Biochemist: The target is an Rpn family recombination-promoting nuclease/putative transposase from Emergencia timonensis, possibly just one domain of it.

Its sequence is: MKLTKVKYPITNPLVFAIVMKDAELCRELIERILPGRKISKIRFPEPPSSETEKTIIPGLYAKSVRLDVLFEDGESWNDIEMQVLKQSYLPLRGRYYHAAMDINQLHAGADYPELRPTYVIFICTFDYYGMEEPIYFFEKYDVKKSLPYGDGTFTIILNTTCPKEKVPEPLRDFFGYLSSQETEGDDPFIGQIHQMVEDLNGRKEIEQIMTLEEELDVRYSIGKKEGREDEKKDTARKMKADGLDDEIISKYTGLSIEEIEKL

The starting minibinder, 80 residues long, is: NPLDDFFAYAFSLGLDDAIAFIKNNIDDLLRLTREELEEAEEELEEAENDDDVDDDDIAEAREMVRALKSMIEVFEDMRQ

Computed backbone of the complex, before any changes:
Amino acid sequence: MKLTKVKYPITNPLVFAIVMKDAELCRELIERILPGRKISKIRFPEPPSSETEKTIIPGLYAKSVRLDVLFEDGESWNDIEMQVLKQSYLPLRGRYYHAAMDINQLHAGADYPELRPTYVIFICTFDYYGMEEPIYFFEKYDVKKSLPYGDGTFTIILNTTCPKEKVPEPLRDFFGYLSSQETEGDDPFIGQIHQMVEDLNGRKEIEQIMTLEEELDVRYSIGKKEGREDEKKDTARKMKADGLDDEIISKYTGLSIEEIEKL
Amino acid sequence: NPLDDFFAYAFSLGLDDAIAFIKNNIDDLLRLTREELEEAEEELEEAENDDDVDDDDIAEAREMVRALKSMIEVFEDMRQ
Repeated sequence: MKLTKVKYPITNPLVFAIVMKDAELCRELIERILPGRKISKIRFPEPPSSETEKTIIPGLYAKSVRLDVLFEDGESWNDIEMQVLKQSYLPLRGRYYHAAMDINQLHAGADYPELRPTYVIFICTFDYYGMEEPIYFFEKYDVKKSLPYGDGTFTIILNTTCPKEKVPEPLRDFFGYLSSQETEGDDPFIGQIHQMVEDLNGRKEIEQIMTLEEELDVRYSIGKKEGREDEKKDTARKMKADGLDDEIISKYTGLSIEEIEKL
Repeated sequence: NPLDDFFAYAFSLGLDDAIAFIKNNIDDLLRLTREELEEAEEELEEAENDDDVDDDDIAEAREMVRALKSMIEVFEDMRQ
């Protein structure tokens, strides 16, 4: 099957988030990745809201937490991430996303015994662990025994570059599609995804939204860095007022001696 | 921050709802972004006139100004 190539393919994380925010597509994808999971009704969460006020967005949507596809299925919370850039800290992001989903459950009124399992799935266009496996599945175990910790946190990392013959058959066309915007088969799942990708690329607003997301990320990153530097300077000013040497102040704040002398 | 809160909510919606929400609030978004731009331009000018500020910090201040101007251009385009 030949597909029309587009400017913003499914590997673009915003395109992925928009297209895959669809219950039938998410069910199909999860069942292909994790065939032992039975997916019931899928619900995409709405941010907490007051019907009379601007929405206050709890931790899932604040502080640069931008989950690509977040949903619950009656049994668990799920996050599916499209990952194109190779980042050494990817497992740390996964840990943070698990925590964000737990905080969201507690804010919605759950108590600790009511916390449901959380799944974080990274669809990587690179082999993060370099072992040529199509799927890496992680949960916590005791380091000396084959004893699961049992906290219900599951992290799955896909390697879409894995050689075709190693890829489970239900995922082969999907992995191929991610690398080339093409598929060798007639899988209706791929056809459905690509039709939605084409429709999105035909929207006049797509360039506007892509630009806004990029600039908001730039702005946020600079502002966060500036805030950290201001806190260090405030701490150093207090330490100077207490009579500490600039070398001691530098050691505990991380500021250079020159920066401290200007304070 | 009002802009951060606004877009955290807006991007949690579906595409059409997000676009409509942004357009319905475009004048407030422009006002808030222009206020941040004024502050960023003052900070850039101070950094450029301070011999003790290194080149990396000046580059970041310039990048903040550029990003805010780019956002304003998009908002003005969306209003039309």

Where does it sit?

Structural biologist: Mainly along a helical stretch of the target from Glu205 to Glu226, which mixes hydrophobic and charged side chains. It also reaches the target's Ile18 and nearby loops. All structures and binding outcomes here come from computation, not measurement.

Biochemist: That design is our template until another outranks it. What does the first step, Ala8Gly + Ser12Asp, do?

Structural biologist: Predicted affinity holds level, so the template stays. Gly8 loses a faint contact with the target's Tyr61. Asp12 lets go of target Pro47 but keeps the hydrogen bond to Lys21, which uses the backbone and so needn't depend on serine.

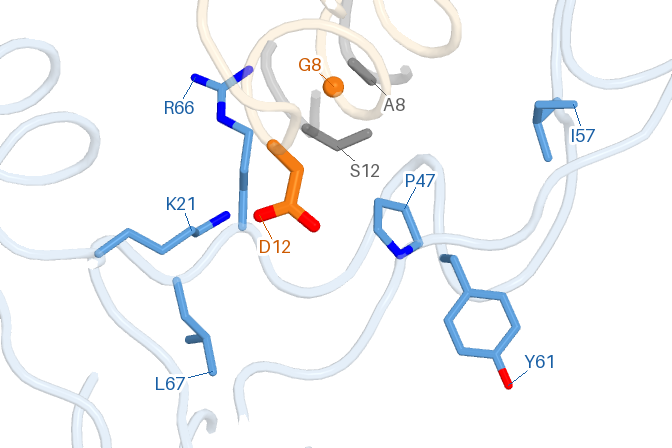
Ala8Gly + Ser12Asp near target Lys21, Pro47 and Tyr61, with old side chains gray, new ones orange and target residues blue. The close-ups each come from a single predicted structure, whose polar contacts are dashed; the discussion ignores those that don't recur across predictions.

Biochemist: What about Leu15Phe + Glu60Asp?

Structural biologist: That design is predicted to bind more tightly and becomes the template. Leu15 touches the target's Ile18 and Arg203; the larger ring also reaches Leu200, Glu205, Ile206 and Ile209, and binder Phe11 now meets Ile209 too. Asp60 keeps the salt bridge to target Lys225, with less packing. Better filling of a largely hydrophobic pocket seems the likely cause, though the edits come together.

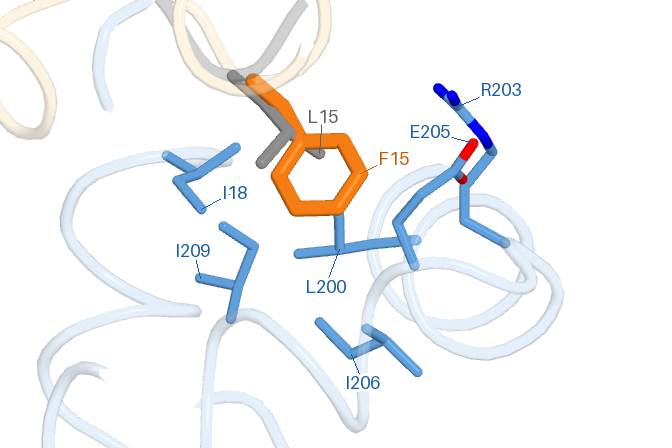
Leu15Phe among target Ile18, Leu200, Ile206 and Ile209.

Biochemist: And Lys23Arg + Asp77Glu?

Structural biologist: It ranks about the same, and neither edit is kept. Arg23 forms a salt bridge with target Glu205, which lysine only grazes, while Glu77 rests against target Gln208 without aspartate's hydrogen bond. These changes may cancel, or both may matter little.

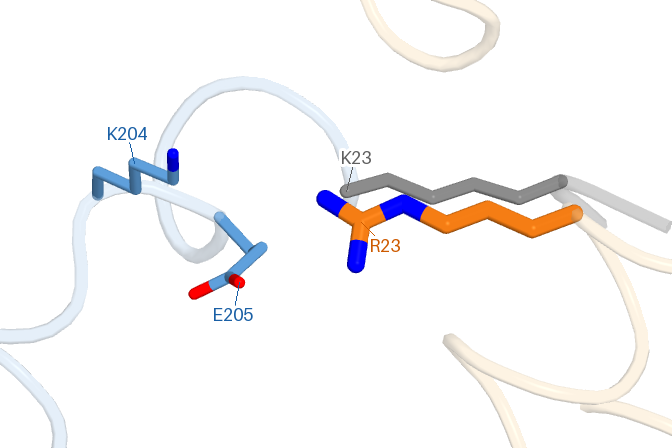
Lys23Arg beside target Lys204 and Glu205.

Biochemist: How does Phe6Met + Ala67Ile + Asp77Glu fare?

Structural biologist: It is about as likely to bind, by the model, so the template stands. Position 6 has no lasting target contact either way. Ile67 adds target Arg219 to alanine's contacts with Glu215 and Val218, but the binder's Asn1 and Leu3 lose that arginine. Glu77 again gives up the hydrogen bond.

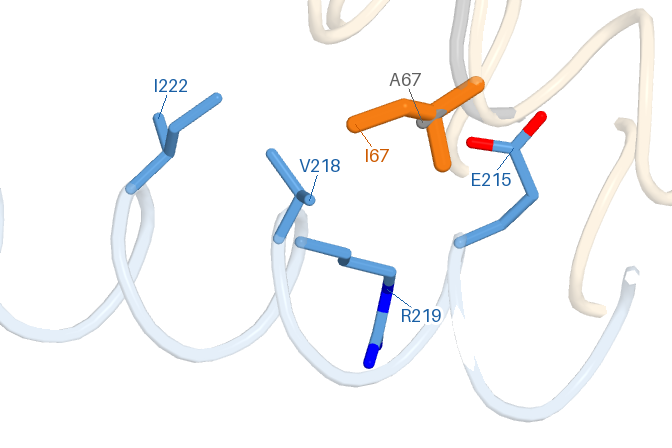
Ala67Ile with target Glu215, Val218 and Arg219.

Biochemist: What happens with Glu36Tyr + Asp60Trp?

Structural biologist: Predicted affinity hardly moves, and the template is unchanged. The edits remove salt bridges to the target's Arg219 and Lys225. Trp60 instead lies against target Ile222 and Lys225, and binder Asp57 takes over pairing with the lysine, which may compensate.

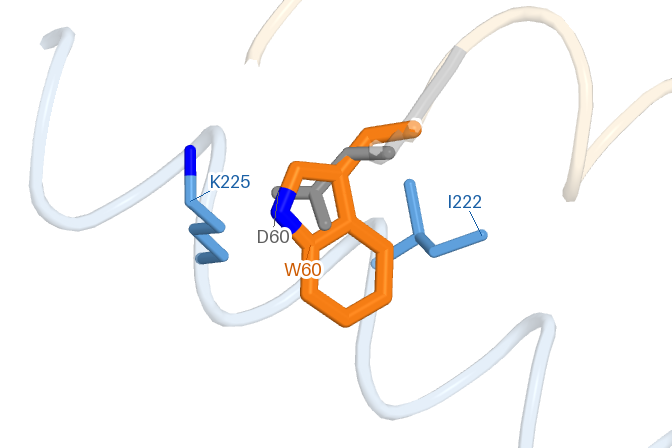
Asp60Trp next to target Ile222 and Lys225.

Biochemist: And the step Phe21Tyr + Asp28Glu + Asp51Pro?

Structural biologist: It ranks alongside the template and is set aside. None of these positions holds a contact with the target, before or after. Binder Phe11 slips off target Ile209 at no evident cost.

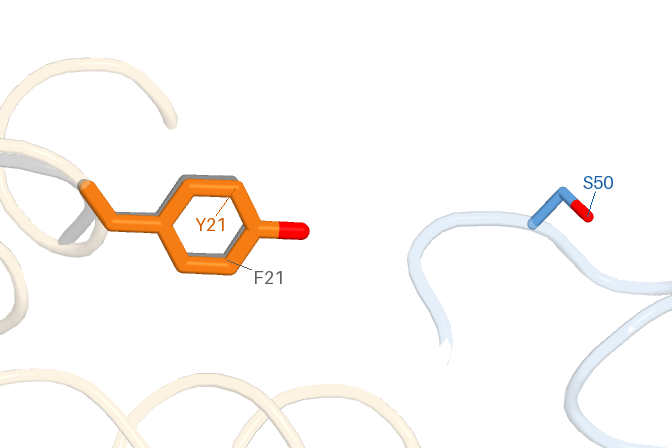
Phe21Tyr, shown with target Ser50.

Biochemist: What does Leu32Met + Asp60Glu give?

Structural biologist: A comparable predicted binder, so we keep the template. Position 32 doesn't engage the target, and Glu60 regains its packing against target Lys225 while keeping the salt bridge. Since restoring glutamate makes little difference, the earlier gain probably belongs to Phe15.

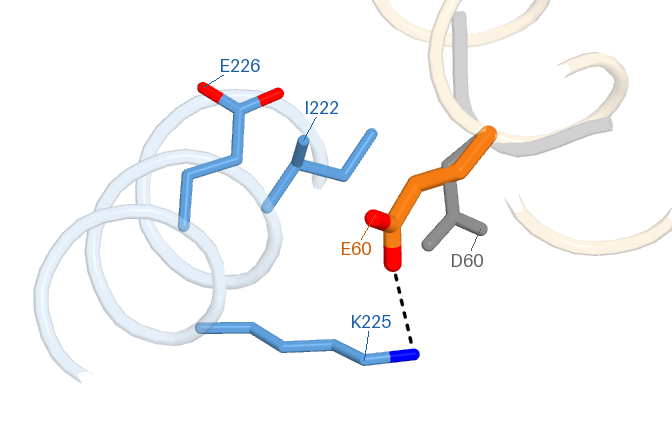
Asp60Glu near target Ile222, Lys225 and Glu226.

Biochemist: How about Leu13Ala + Phe15Tyr + Val74Ile?

Structural biologist: Predicted affinity falls, and the edits are dropped. Tyr15 keeps the target's Ile18, Leu200 and Ile209 but loses Arg203, Glu205 and Ile206. Ala13 just brushes target Lys21, while Ile74 and binder Asp77 both lose target Gln208. A hydroxyl is costly to bury without a partner, so I suspect the tyrosine, but this step doesn't isolate it.

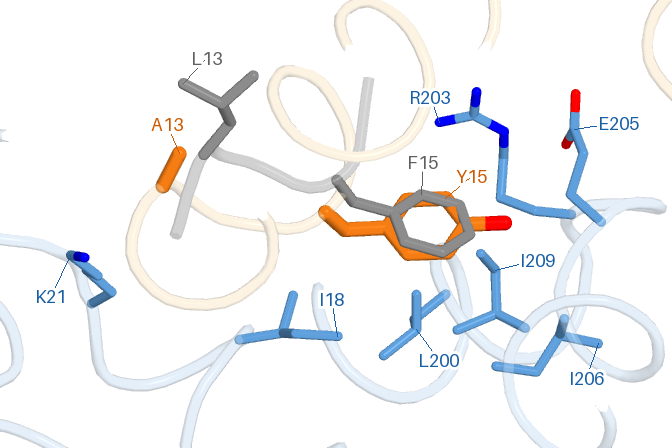
Leu13Ala + Phe15Tyr with target Ile18, Lys21, Leu200 and Ile209.

Biochemist: What comes of Asp4Tyr + Asp77Arg?

Structural biologist: No real change in rank, so neither is adopted. Tyr4 trades a salt bridge with target Arg219 for hydrogen bonds to the backbone of target Ala62 and Lys63, nestling against both and Tyr220. Arg77 loses the hydrogen bond to target Gln208. The new contacts may only repay the lost ones.

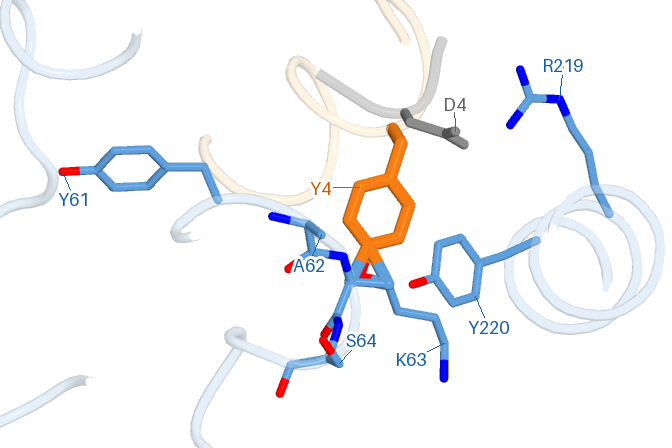
Asp4Tyr among target Ala62, Lys63, Arg219 and Tyr220.

Biochemist: And Phe7Leu + Asp77Asn?

Structural biologist: Binding is predicted to be about as tight, and the template remains. The smaller Leu7 scarcely reaches target Leu216, where the ring rests, and Asn77 only skims target Gln208. The binder's Asp4 and Phe11 pick up target Leu216 and Leu212 respectively, perhaps covering for the missing ring.

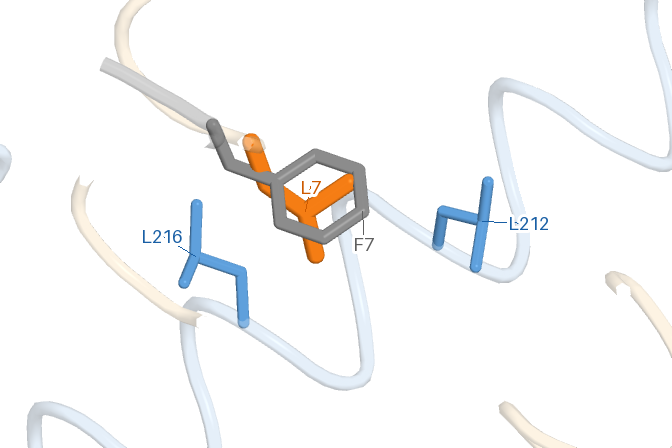
Phe7Leu beside target Leu212 and Leu216.

Biochemist: Where does Phe15Val + Asp60Ser land?

Structural biologist: It is a poorer predicted binder and is discarded. In the target's pocket, the short Val15 reaches only Ile18 and Ile206, while Ser60 loses the salt bridge to target Lys225. Either could contribute. The Trp60 design holds its rank without an acid there, so I lean toward an underfilled pocket, although that design has a substitute bridge.

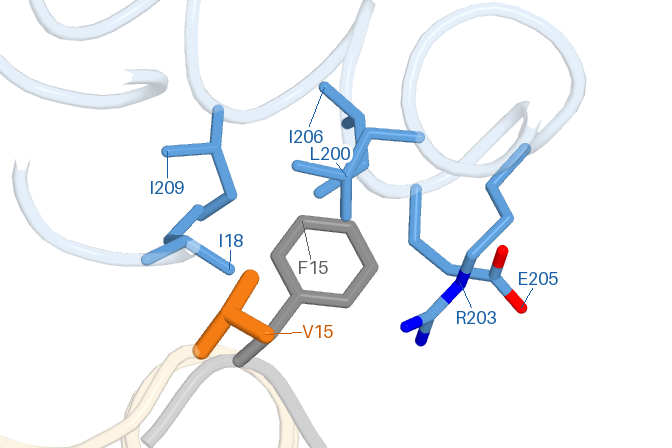
Phe15Val among target Ile18, Leu200, Ile206 and Ile209.

Biochemist: What about Ala8Phe + Tyr9Phe + Val74Ile?

Structural biologist: The ranking is essentially unchanged, as is the template. Phe8 gains contact with the target's Tyr61 and Arg66, while Phe9 keeps target Pro47 but loses Pro48. Ile74, like valine, touches target Gln208, Thr211 and Leu212. Its being tolerated here adds to my suspicion of Tyr15 in the earlier step.

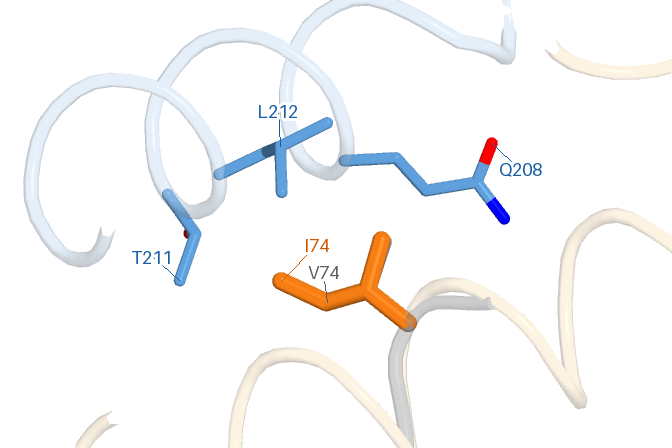
Val74Ile against target Gln208, Thr211 and Leu212.

Biochemist: And Ala8Gln + Ala18Met + Ile19Val?

Structural biologist: Predicted affinity rises, making this the new template. Neither alanine has a lasting target contact. Gln8 hydrogen-bonds to the target's Lys54 and the backbone of Tyr61 and Ala62, and leans on Tyr61. The binder's Met18 reaches the target's Ile18 and Ile209, which also line the pocket for Phe15. Val19 keeps isoleucine's contacts with target Glu205 and Ile209, and binder Phe11 swaps target Ile209 for Leu14. An amide suits exposed loop backbone and methionine suits a greasy patch, so either or both could explain the gain.

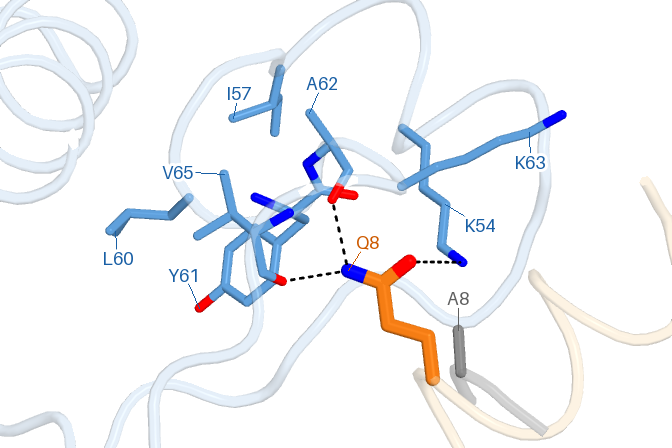
Ala8Gln with target Lys54, Tyr61 and Ala62.

Biochemist: On that template, what does Lys23Arg + Ser70Gln do?

Structural biologist: It ranks much the same and isn't carried forward. Lys23 already pairs with target Glu205 here, and arginine repeats that bridge. Gln70 stays against target Glu215 and reaches Thr211, but loses serine's hydrogen bond to the glutamate.

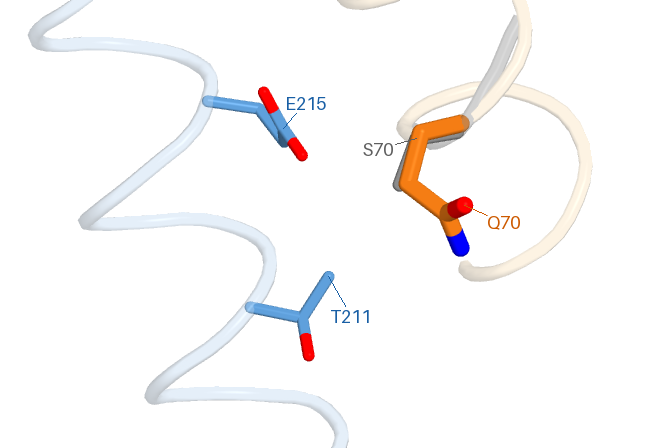
Ser70Gln beside target Thr211 and Glu215.

Biochemist: How does Asn1Ser + Lys23Arg + Ala67Ile compare?

Structural biologist: By the model it is about as likely to bind, so the template holds. Ser1 preserves the hydrogen bond to target Arg219, and Arg23 the bridge to target Glu205. Ile67 again reaches Arg219, while binder Glu63 loses target Val218, suggesting that contacts are merely redistributed.

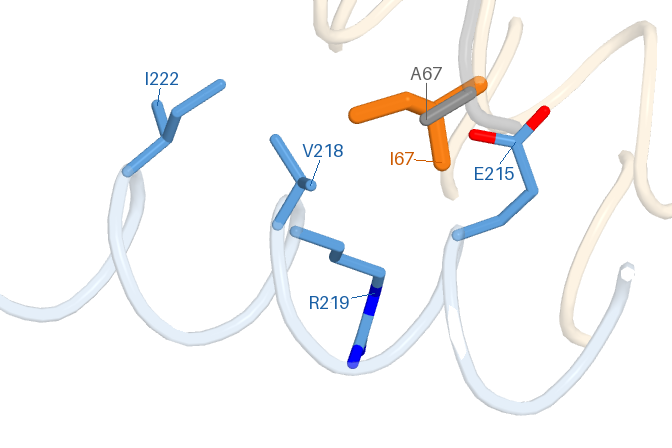
Ala67Ile near target Glu215, Val218, Arg219 and Ile222.

Biochemist: And Ala67Ile + Lys69Arg + Ser70Gln?

Structural biologist: Predicted affinity stays level, and the edits are left out. Ile67 adds target Arg219, Gln70 exchanges its hydrogen bond for contact with target Thr211, and position 69 stays out of the interface. Elsewhere, binder Phe11 gains target Arg66 and Leu212, while binder Met71 loses target Glu215. Extra bulk here seems to bring no net benefit.

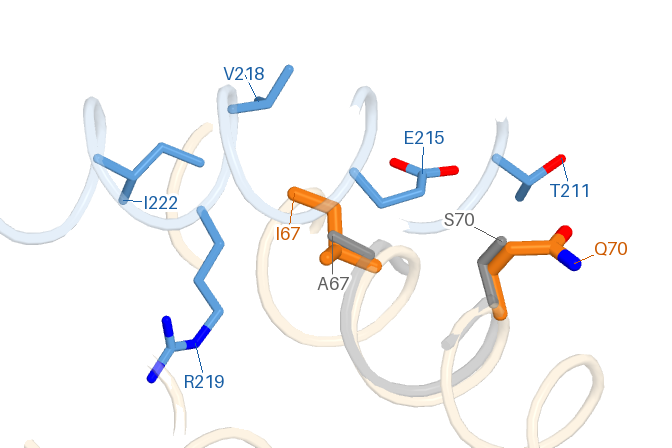
Ala67Ile + Ser70Gln along target Thr211, Glu215, Val218 and Arg219.

Biochemist: So which design is best overall?

Structural biologist: The one carrying Ala8Gln + Leu15Phe + Ala18Met + Ile19Val + Glu60Asp. It ranks higher than the starting design, and its interface is predicted with confidence.

Its sequence is: NPLDDFFQYAFSLGFDDMVAFIKNNIDDLLRLTREELEEAEEELEEAENDDDVDDDDIADAREMVRALKSMIEVFEDMRQ

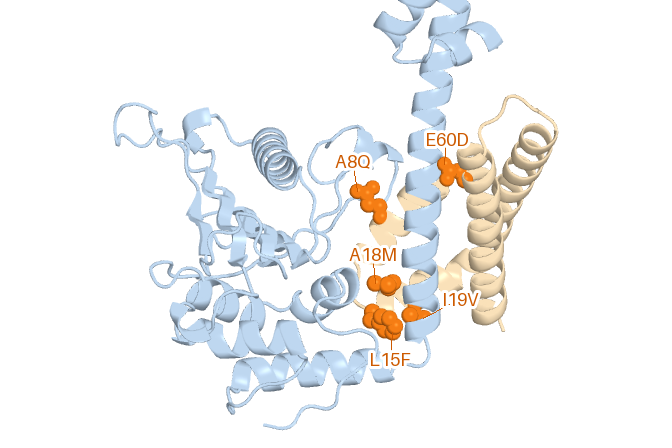
The final complex, with the target pale blue, the binder pale orange and side chains that differ from the start as orange spheres.

Biochemist: What does this target want from a binder?

Structural biologist: The predictions favor filling the hydrophobic pocket around the target's Ile18, Leu200, Ile206 and Ile209 with phenylalanine at binder position 15. They also favor glutamine at 8, hydrogen-bonding to the target's loop, together with methionine at 18 and valine at 19, though their separate shares are unknown.

The binder's Phe7, Phe11, Met71, Val74 and Phe75 supply a hydrophobic face for target Leu212 and Leu216. Leucine at 7 and isoleucine at 74 can be tolerated; the others are never varied. Around this core, binder acids pair with target Arg203, Arg219 and Lys225, though those at 4, 36 and 60 appear replaceable when other contacts form.

The predictions argue against tyrosine or valine at 15, with the caveat that each comes alongside other edits. They show no advantage in larger side chains at 67 and 70, arginine at 23, or the edits tried at 77 and away from the interface.